Designing a minibinder for an SMI1/KNR4 family protein

A proline in a surface loop, flanked by a leucine and an aspartate, marks the site on this target, an SMI1/KNR4 family protein from Cystobacterineae. The binder is a helical protein of 65 residues. All structures and outcomes here are computed, and none is measured.

Target sequence: MARYTVRLDTVPTGHSLPPLLADFGKWLGTKTYGSLGYFELSATEVPREWNPEVAERLQRDAVCFLNLPDGSLLALLRFDAEAPPAVVLLGSEGEARTVSSSLEGLLHAIAGGNTDLSDIDEDGDGRQALSDWLDETGVDVPDVADAPDFKVYLAGGA

Starting binder: SEEERAEAAKKIREIFRKNLVKAPNEEEMYKIQKKVMKEQSKEYPPSIVMDVAKEVFKEVRRERR

Predicted structure:
Amino acid sequence: MARYTVRLDTVPTGHSLPPLLADFGKWLGTKTYGSLGYFELSATEVPREWNPEVAERLQRDAVCFLNLPDGSLLALLRFDAEAPPAVVLLGSEGEARTVSSSLEGLLHAIAGGNTDLSDIDEDGDGRQALSDWLDETGVDVPDVADAPDFKVYLAGGA
Amino acid sequence: SEEERAEAAKKIREIFRKNLVKAPNEEEMYKIQKKVMKEQSKEYPPSIVMDVAKEVFKEVRRERR
Repeated sequence: MARYTVRLDTVPTGHSLPPLLADFGKWLGTKTYGSLGYFELSATEVPREWNPEVAERLQRDAVCFLNLPDGSLLALLRFDAEAPPAVVLLGSEGEARTVSSSLEGLLHAIAGGNTDLSDIDEDGDGRQALSDWLDETGVDVPDVADAPDFKVYLAGGA
Repeated sequence: SEEERAEAAKKIREIFRKNLVKAPNEEEMYKIQKKVMKEQSKEYPPSIVMDVAKEVFKEVRRERR
């Protein structure tokens, strides 16, 4: 049975991944592909061509970590140096939005099938297993202010 | 092997394209893509299927404009 593809051991220069993402990747790599929808985990630099006008700023502040089948990407973006990173969508057609204010929030949304990303929210049979893993690992959504809309970050310019 | 990956990619590409061009709209393209992803991932490594899926989806969507 095919397992999820996880490529988190090589991280773009100047970035580090939260330990939770590495832990999730190790867990996900043992799971049947499709059980939580169709995606890959891969740590990559934000592609400059997605938005050339802000490419340097975006590459500095964000690291992509999840690939979707339509060519869209999820990234961890630090809106504020003093806040934990949020999860944002770099859509293949240029869509831009905040998906979750935290990685923890994203993982809980995946477990609930309510990320508002159809490739992830497919009716898969791995939701309870992820919920159980989050509980056993003690993953709680942090008490932080809601992240801004990703479009606000992009409008701030270079 | 690289030859085996290239041959698989060609077969997978034909299947994705054949199914996606039939979709009446983008909403159905997403539904069809997920069905084909599920089917092809039974026979081929998910990473190859993902790479091909991304390429073909973007191609077909572009052609609809």

At the start, the binder's second and third helices meet the target's loop at P69 and D70. Each mutant is made from the working design, the best binder so far, and compared with it.

1. What does Y30K do in helix 2, where the tyrosine rests against target D70 and hydrogen-bonds to it? The modelled interface deteriorates, and Y30 stays. The lysine only grazes D70, and its charge may be a poor substitute for a largely nonpolar ring.

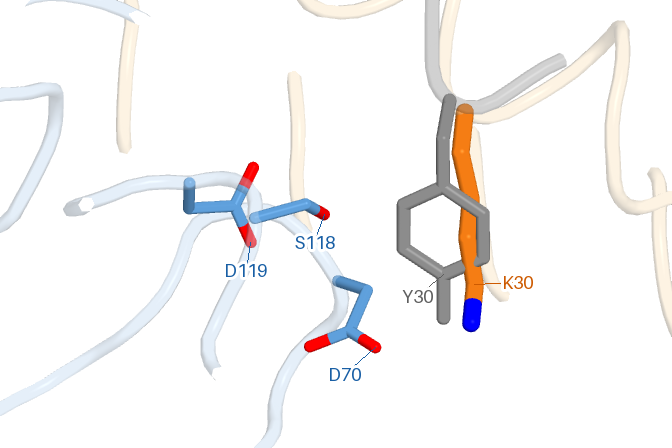
Y30K beside target D70, S118 and D119, with the old side chain gray, the new one orange and target residues blue. Throughout, dashed lines are the polar contacts of just the one model drawn; the text goes by what most predictions agree on, which may be fewer bonds.

2. How does Y30L fare, replacing that same partner of target D70 with leucine? It is about level by the score and is not kept. The leucine finds no lasting contact and the binder shifts position, so the tyrosine's hydrogen bond appears dispensable in this altered pose.

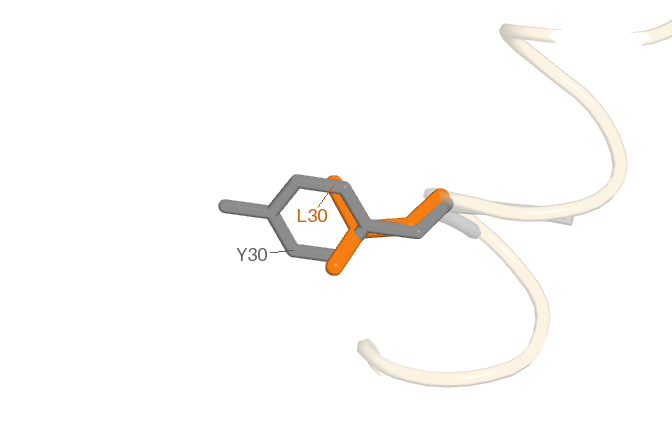
Y30L, with the old binder overlaid on the new pose and no target residue near enough to draw.

3. Binder Q33, in helix 2, lies against target P69 and hydrogen-bonds to its backbone, so what follows from Q33F? The mutant is far inferior by the score and is dropped. It cannot be placed reliably on the target, perhaps because the ring adds bulk while offering no polar group.

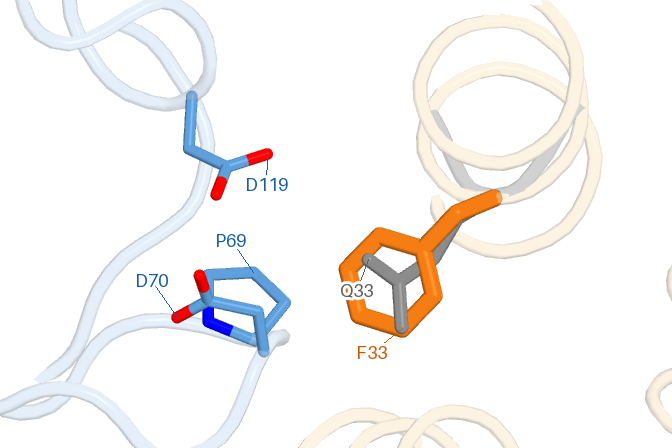
Q33F overlaid on the earlier design's pose, with target P69, D70 and D119.

4. What happens with S41Y, at a helix 2 serine that touches target Y33? The modelled interface deteriorates sharply, and S41 remains. No dependable pose emerges, which suggests that a tyrosine has too little room here.

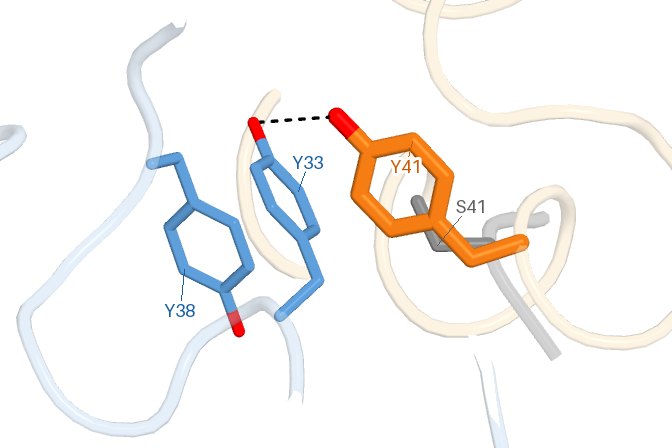
S41Y with target Y33 and Y38.

5. How does S47D affect a helix 3 position that only brushes target T5, R7 and E40? The modelled interface improves, and this becomes the working design. The aspartate settles against T5 and forms a salt bridge with R7, a charge pairing that probably explains the gain.

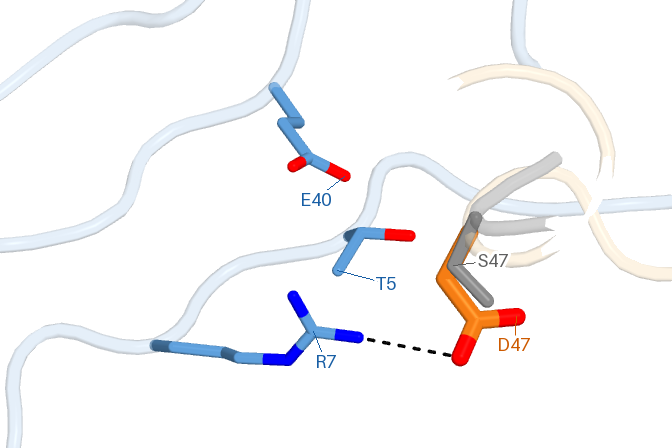
S47D with target T5, R7 and E40.

6. What comes of M50K, where the helix 3 methionine nestles among target F39, E40, L68 and P69? This mutant is far inferior by the score and is discarded. Its placement is uncertain. Burying a charge among mostly nonpolar residues is probably costly, even with E40 nearby.

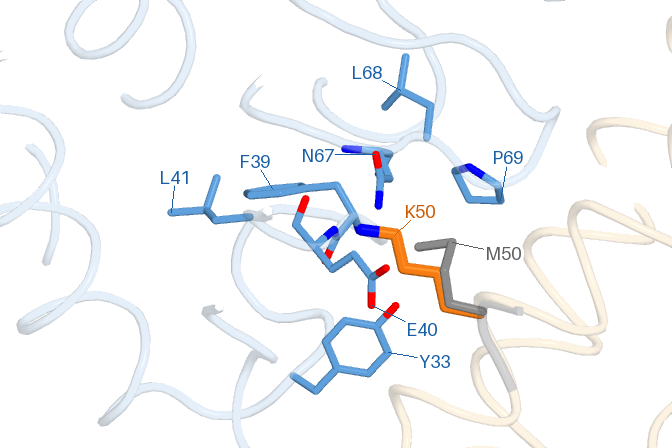
M50K overlaid on the earlier design's pose, with target Y33, F39, E40, L41, N67, L68 and P69.

7. Binder K54, in helix 3, leans on target P69 and G71, so what does K54R change? The modelled interface holds about steady, and K54 stays. Arginine keeps both contacts, reaches target N67 and makes a backbone-to-backbone hydrogen bond with P69. One long, flexible side chain seems to serve as well as the other.

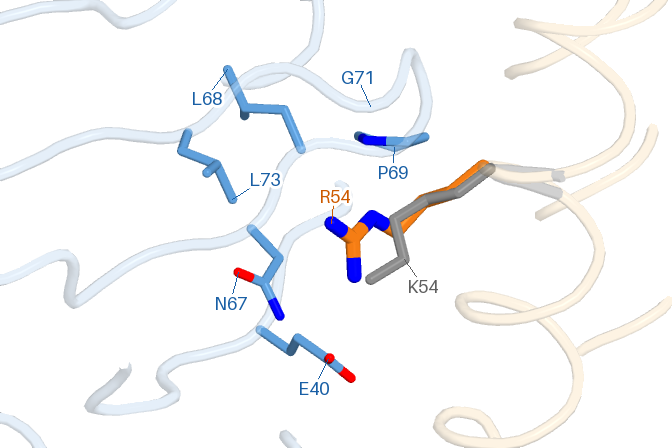
K54R with target E40, N67, L68, P69, G71 and L73.

8. And K54N, which shortens the side chain lying on target P69 and G71? The modelled interface deteriorates greatly, so lysine is retained. Asparagine has the backbone hydrogen bond to P69 but loses the packing, plausibly for lack of reach. Binder R61 also gains contact with target S92 and loses a salt bridge to target D70.

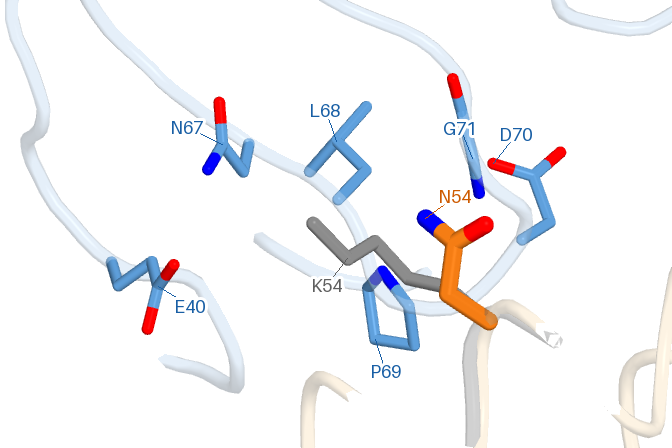
K54N with target E40, N67, L68, P69, D70 and G71.

9. What is the effect of P46V, at a helix 3 proline touching target A2 and Y33? The two designs are comparable by the score, and proline stays. Valine keeps only Y33. Binder Y30, M37 and M50 gain contacts with target D119, Y33 and N67, respectively, while binder K38 and S41 lose theirs with target Y38 and Y33. These changes may cancel out.

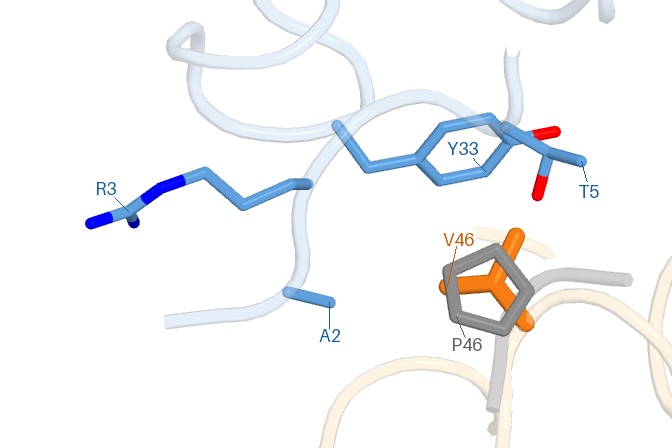
P46V with target A2, R3, T5 and Y33.

10. How does K54Y do, putting a ring where lysine meets target P69 and G71? It is inferior by the score and is set aside. Tyrosine touches target N67, G71 and L73 and hydrogen-bonds to the backbones of P69 and G71. Binder M50 also reaches N67, and binder K58 reaches G71. These added contacts do not explain the decline.

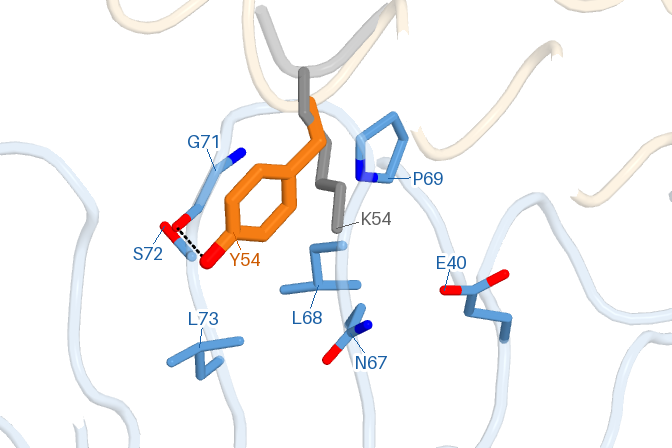
K54Y with target E40, N67, L68, P69, G71, S72 and L73.

11. What about K34R, at a helix 2 lysine that now touches target Y38 and forms salt bridges with target E122 and D123? The mutant is superior by the score and becomes the working design. Arginine trades those contacts for a hydrogen bond to target S118 and packing against E122, while binder M37 gains target Y33. Its broad, flat tip may fit this polar patch better.

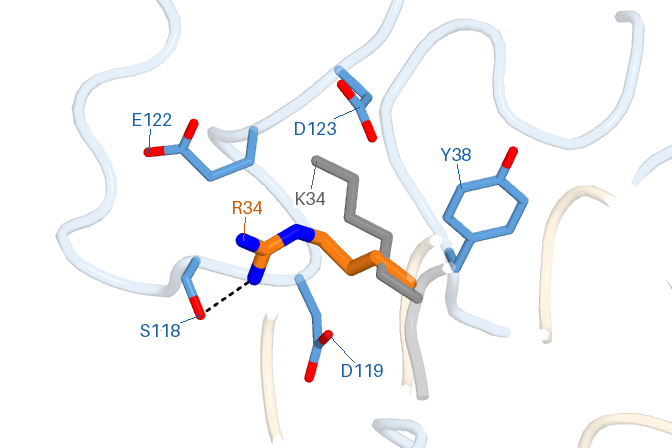
K34R with target Y38, S118, D119, E122 and D123.

12. The binder's last residue forms a salt bridge with target E93, so where does R65Q lead? The modelled interface is essentially unchanged in quality, and R65 remains. Glutamine hydrogen-bonds to E93, suggesting that a neutral polar partner suffices.

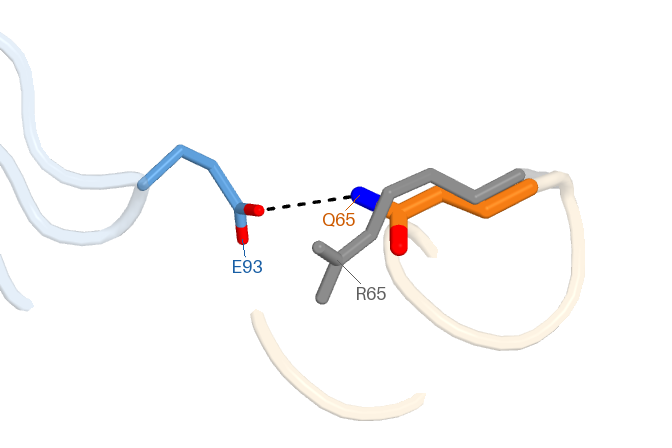
R65Q with target E93.

13. What does A53V bring to a helix 3 position that scarcely reaches target P69? It roughly ties by the score and is not adopted. Valine sits against P69, but binder Q33 and K54 lose their hydrogen bonds to that residue's backbone, and binder R61 loses its salt bridge to target D70. The losses may offset the added packing.

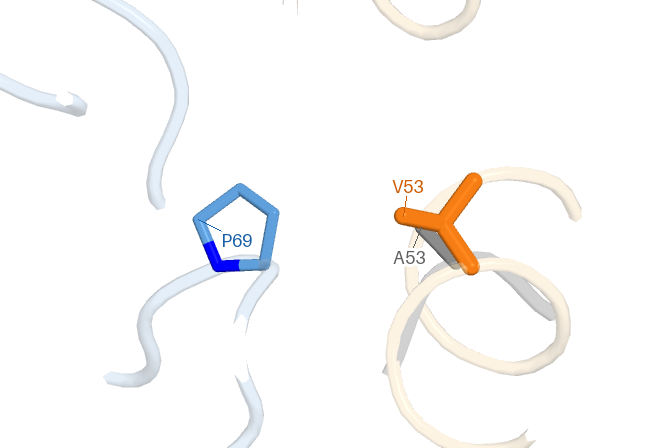
A53V with target P69.

14. What happens when R34A replaces the arginine that bonds to target S118 and lies against target E122? The modelled interface deteriorates, and R34 is kept. Alanine touches target Y38 and E122, and binder Y30 now meets S118. A methyl group probably cannot stand in for a long, basic side chain beside this acidic helix.

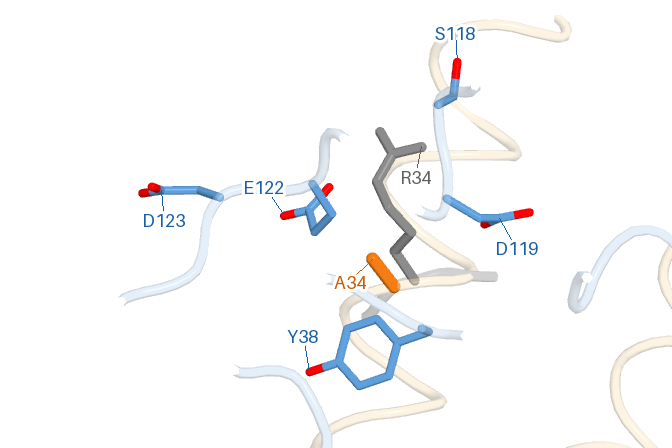
R34A with target Y38, S118, D119, E122 and D123.

15. How does the charge reversal K54E play out, where lysine touches target P69 and G71 and shares a backbone hydrogen bond with P69? It is about even by the score, so K54 stays. Glutamate keeps that bond and the G71 contact. Binder R34 gains a salt bridge to target D119 and binder M50 reaches target Y33 and N67, while binder R61 loses its bridge to target D70. Length and flexibility seem to matter more than charge at position 54.

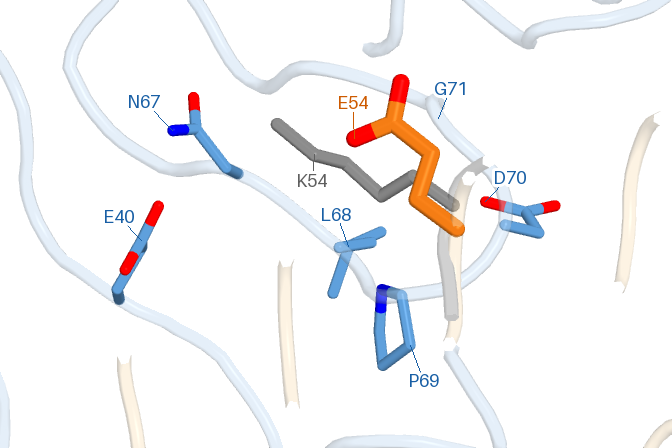
K54E with target E40, N67, L68, P69, D70 and G71.

16. What does M50F do to the methionine's seat among target F39, E40, L68 and P69? The modelled interface improves, and the mutation joins the working design. Phenylalanine keeps these neighbours and adds target N67, probably filling the largely nonpolar patch more fully. Binder R34 gains a salt bridge to target D119, and binder R61 swaps its bridge with target D70 for a hydrogen bond to that residue's backbone. Binder M37 leaves target Y33, and binder K54 loses its backbone bond to P69.

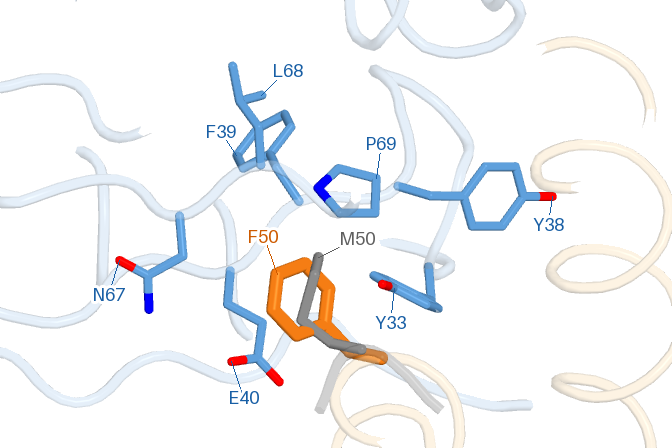
M50F with target Y33, Y38, F39, E40, N67, L68 and P69.

17. What results from P46D, placing an acid where proline touches target A2 and Y33? The mutant is inferior by the score, and P46 stays. Aspartate contacts Y33 and hydrogen-bonds to both the side chain and backbone of target T5, but it sits close to target E40. That repulsion may outweigh the new bonds, and binder R65 also loses its salt bridge to target E93.

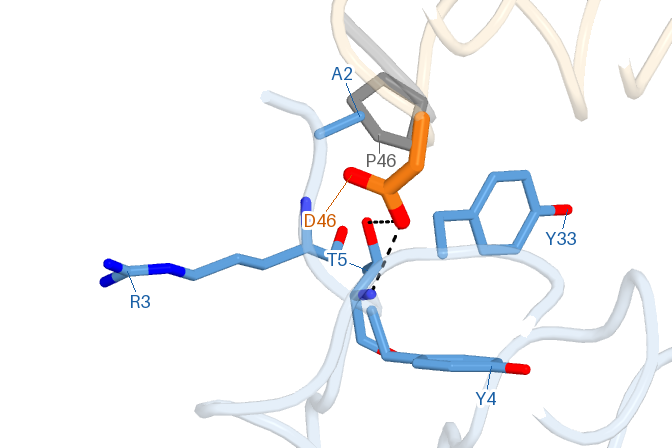
P46D with target A2, R3, Y4, T5 and Y33.

The best design overall carries K34R/S47D/M50F. It is far superior to the start by the score, and its interface is predicted with confidence.

Final binder: SEEERAEAAKKIREIFRKNLVKAPNEEEMYKIQRKVMKEQSKEYPPDIVFDVAKEVFKEVRRERR

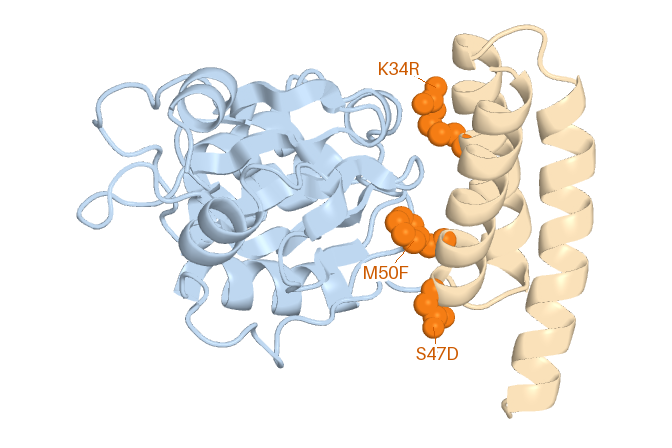
The final complex, with the target pale blue, the binder pale orange and the side chains of K34R/S47D/M50F as orange spheres.

What does this target want from a binder? The predictions favor a close fit around target P69. That means a large nonpolar side chain at binder position 50, with phenylalanine the best tried, a glutamine at 33 to bond to the loop's backbone, and a long, flexible residue of either charge at 54. Around this core, they favor arginine at 34, facing target S118, D119 and E122, and aspartate at 47, facing target R7. Binder Y30, F57 and R61 surround target D70, and binder M37 and K38 meet target Y38, though of these only position 30 is varied, with leucine doing about as well as tyrosine. Valine at 46 or 53 and glutamine at 65 are tolerated.

The predictions disfavor lysine at binder positions 30 and 50, aromatic rings at 33, 41 and 54, the short asparagine at 54, and an aspartate at 46, close to target E40.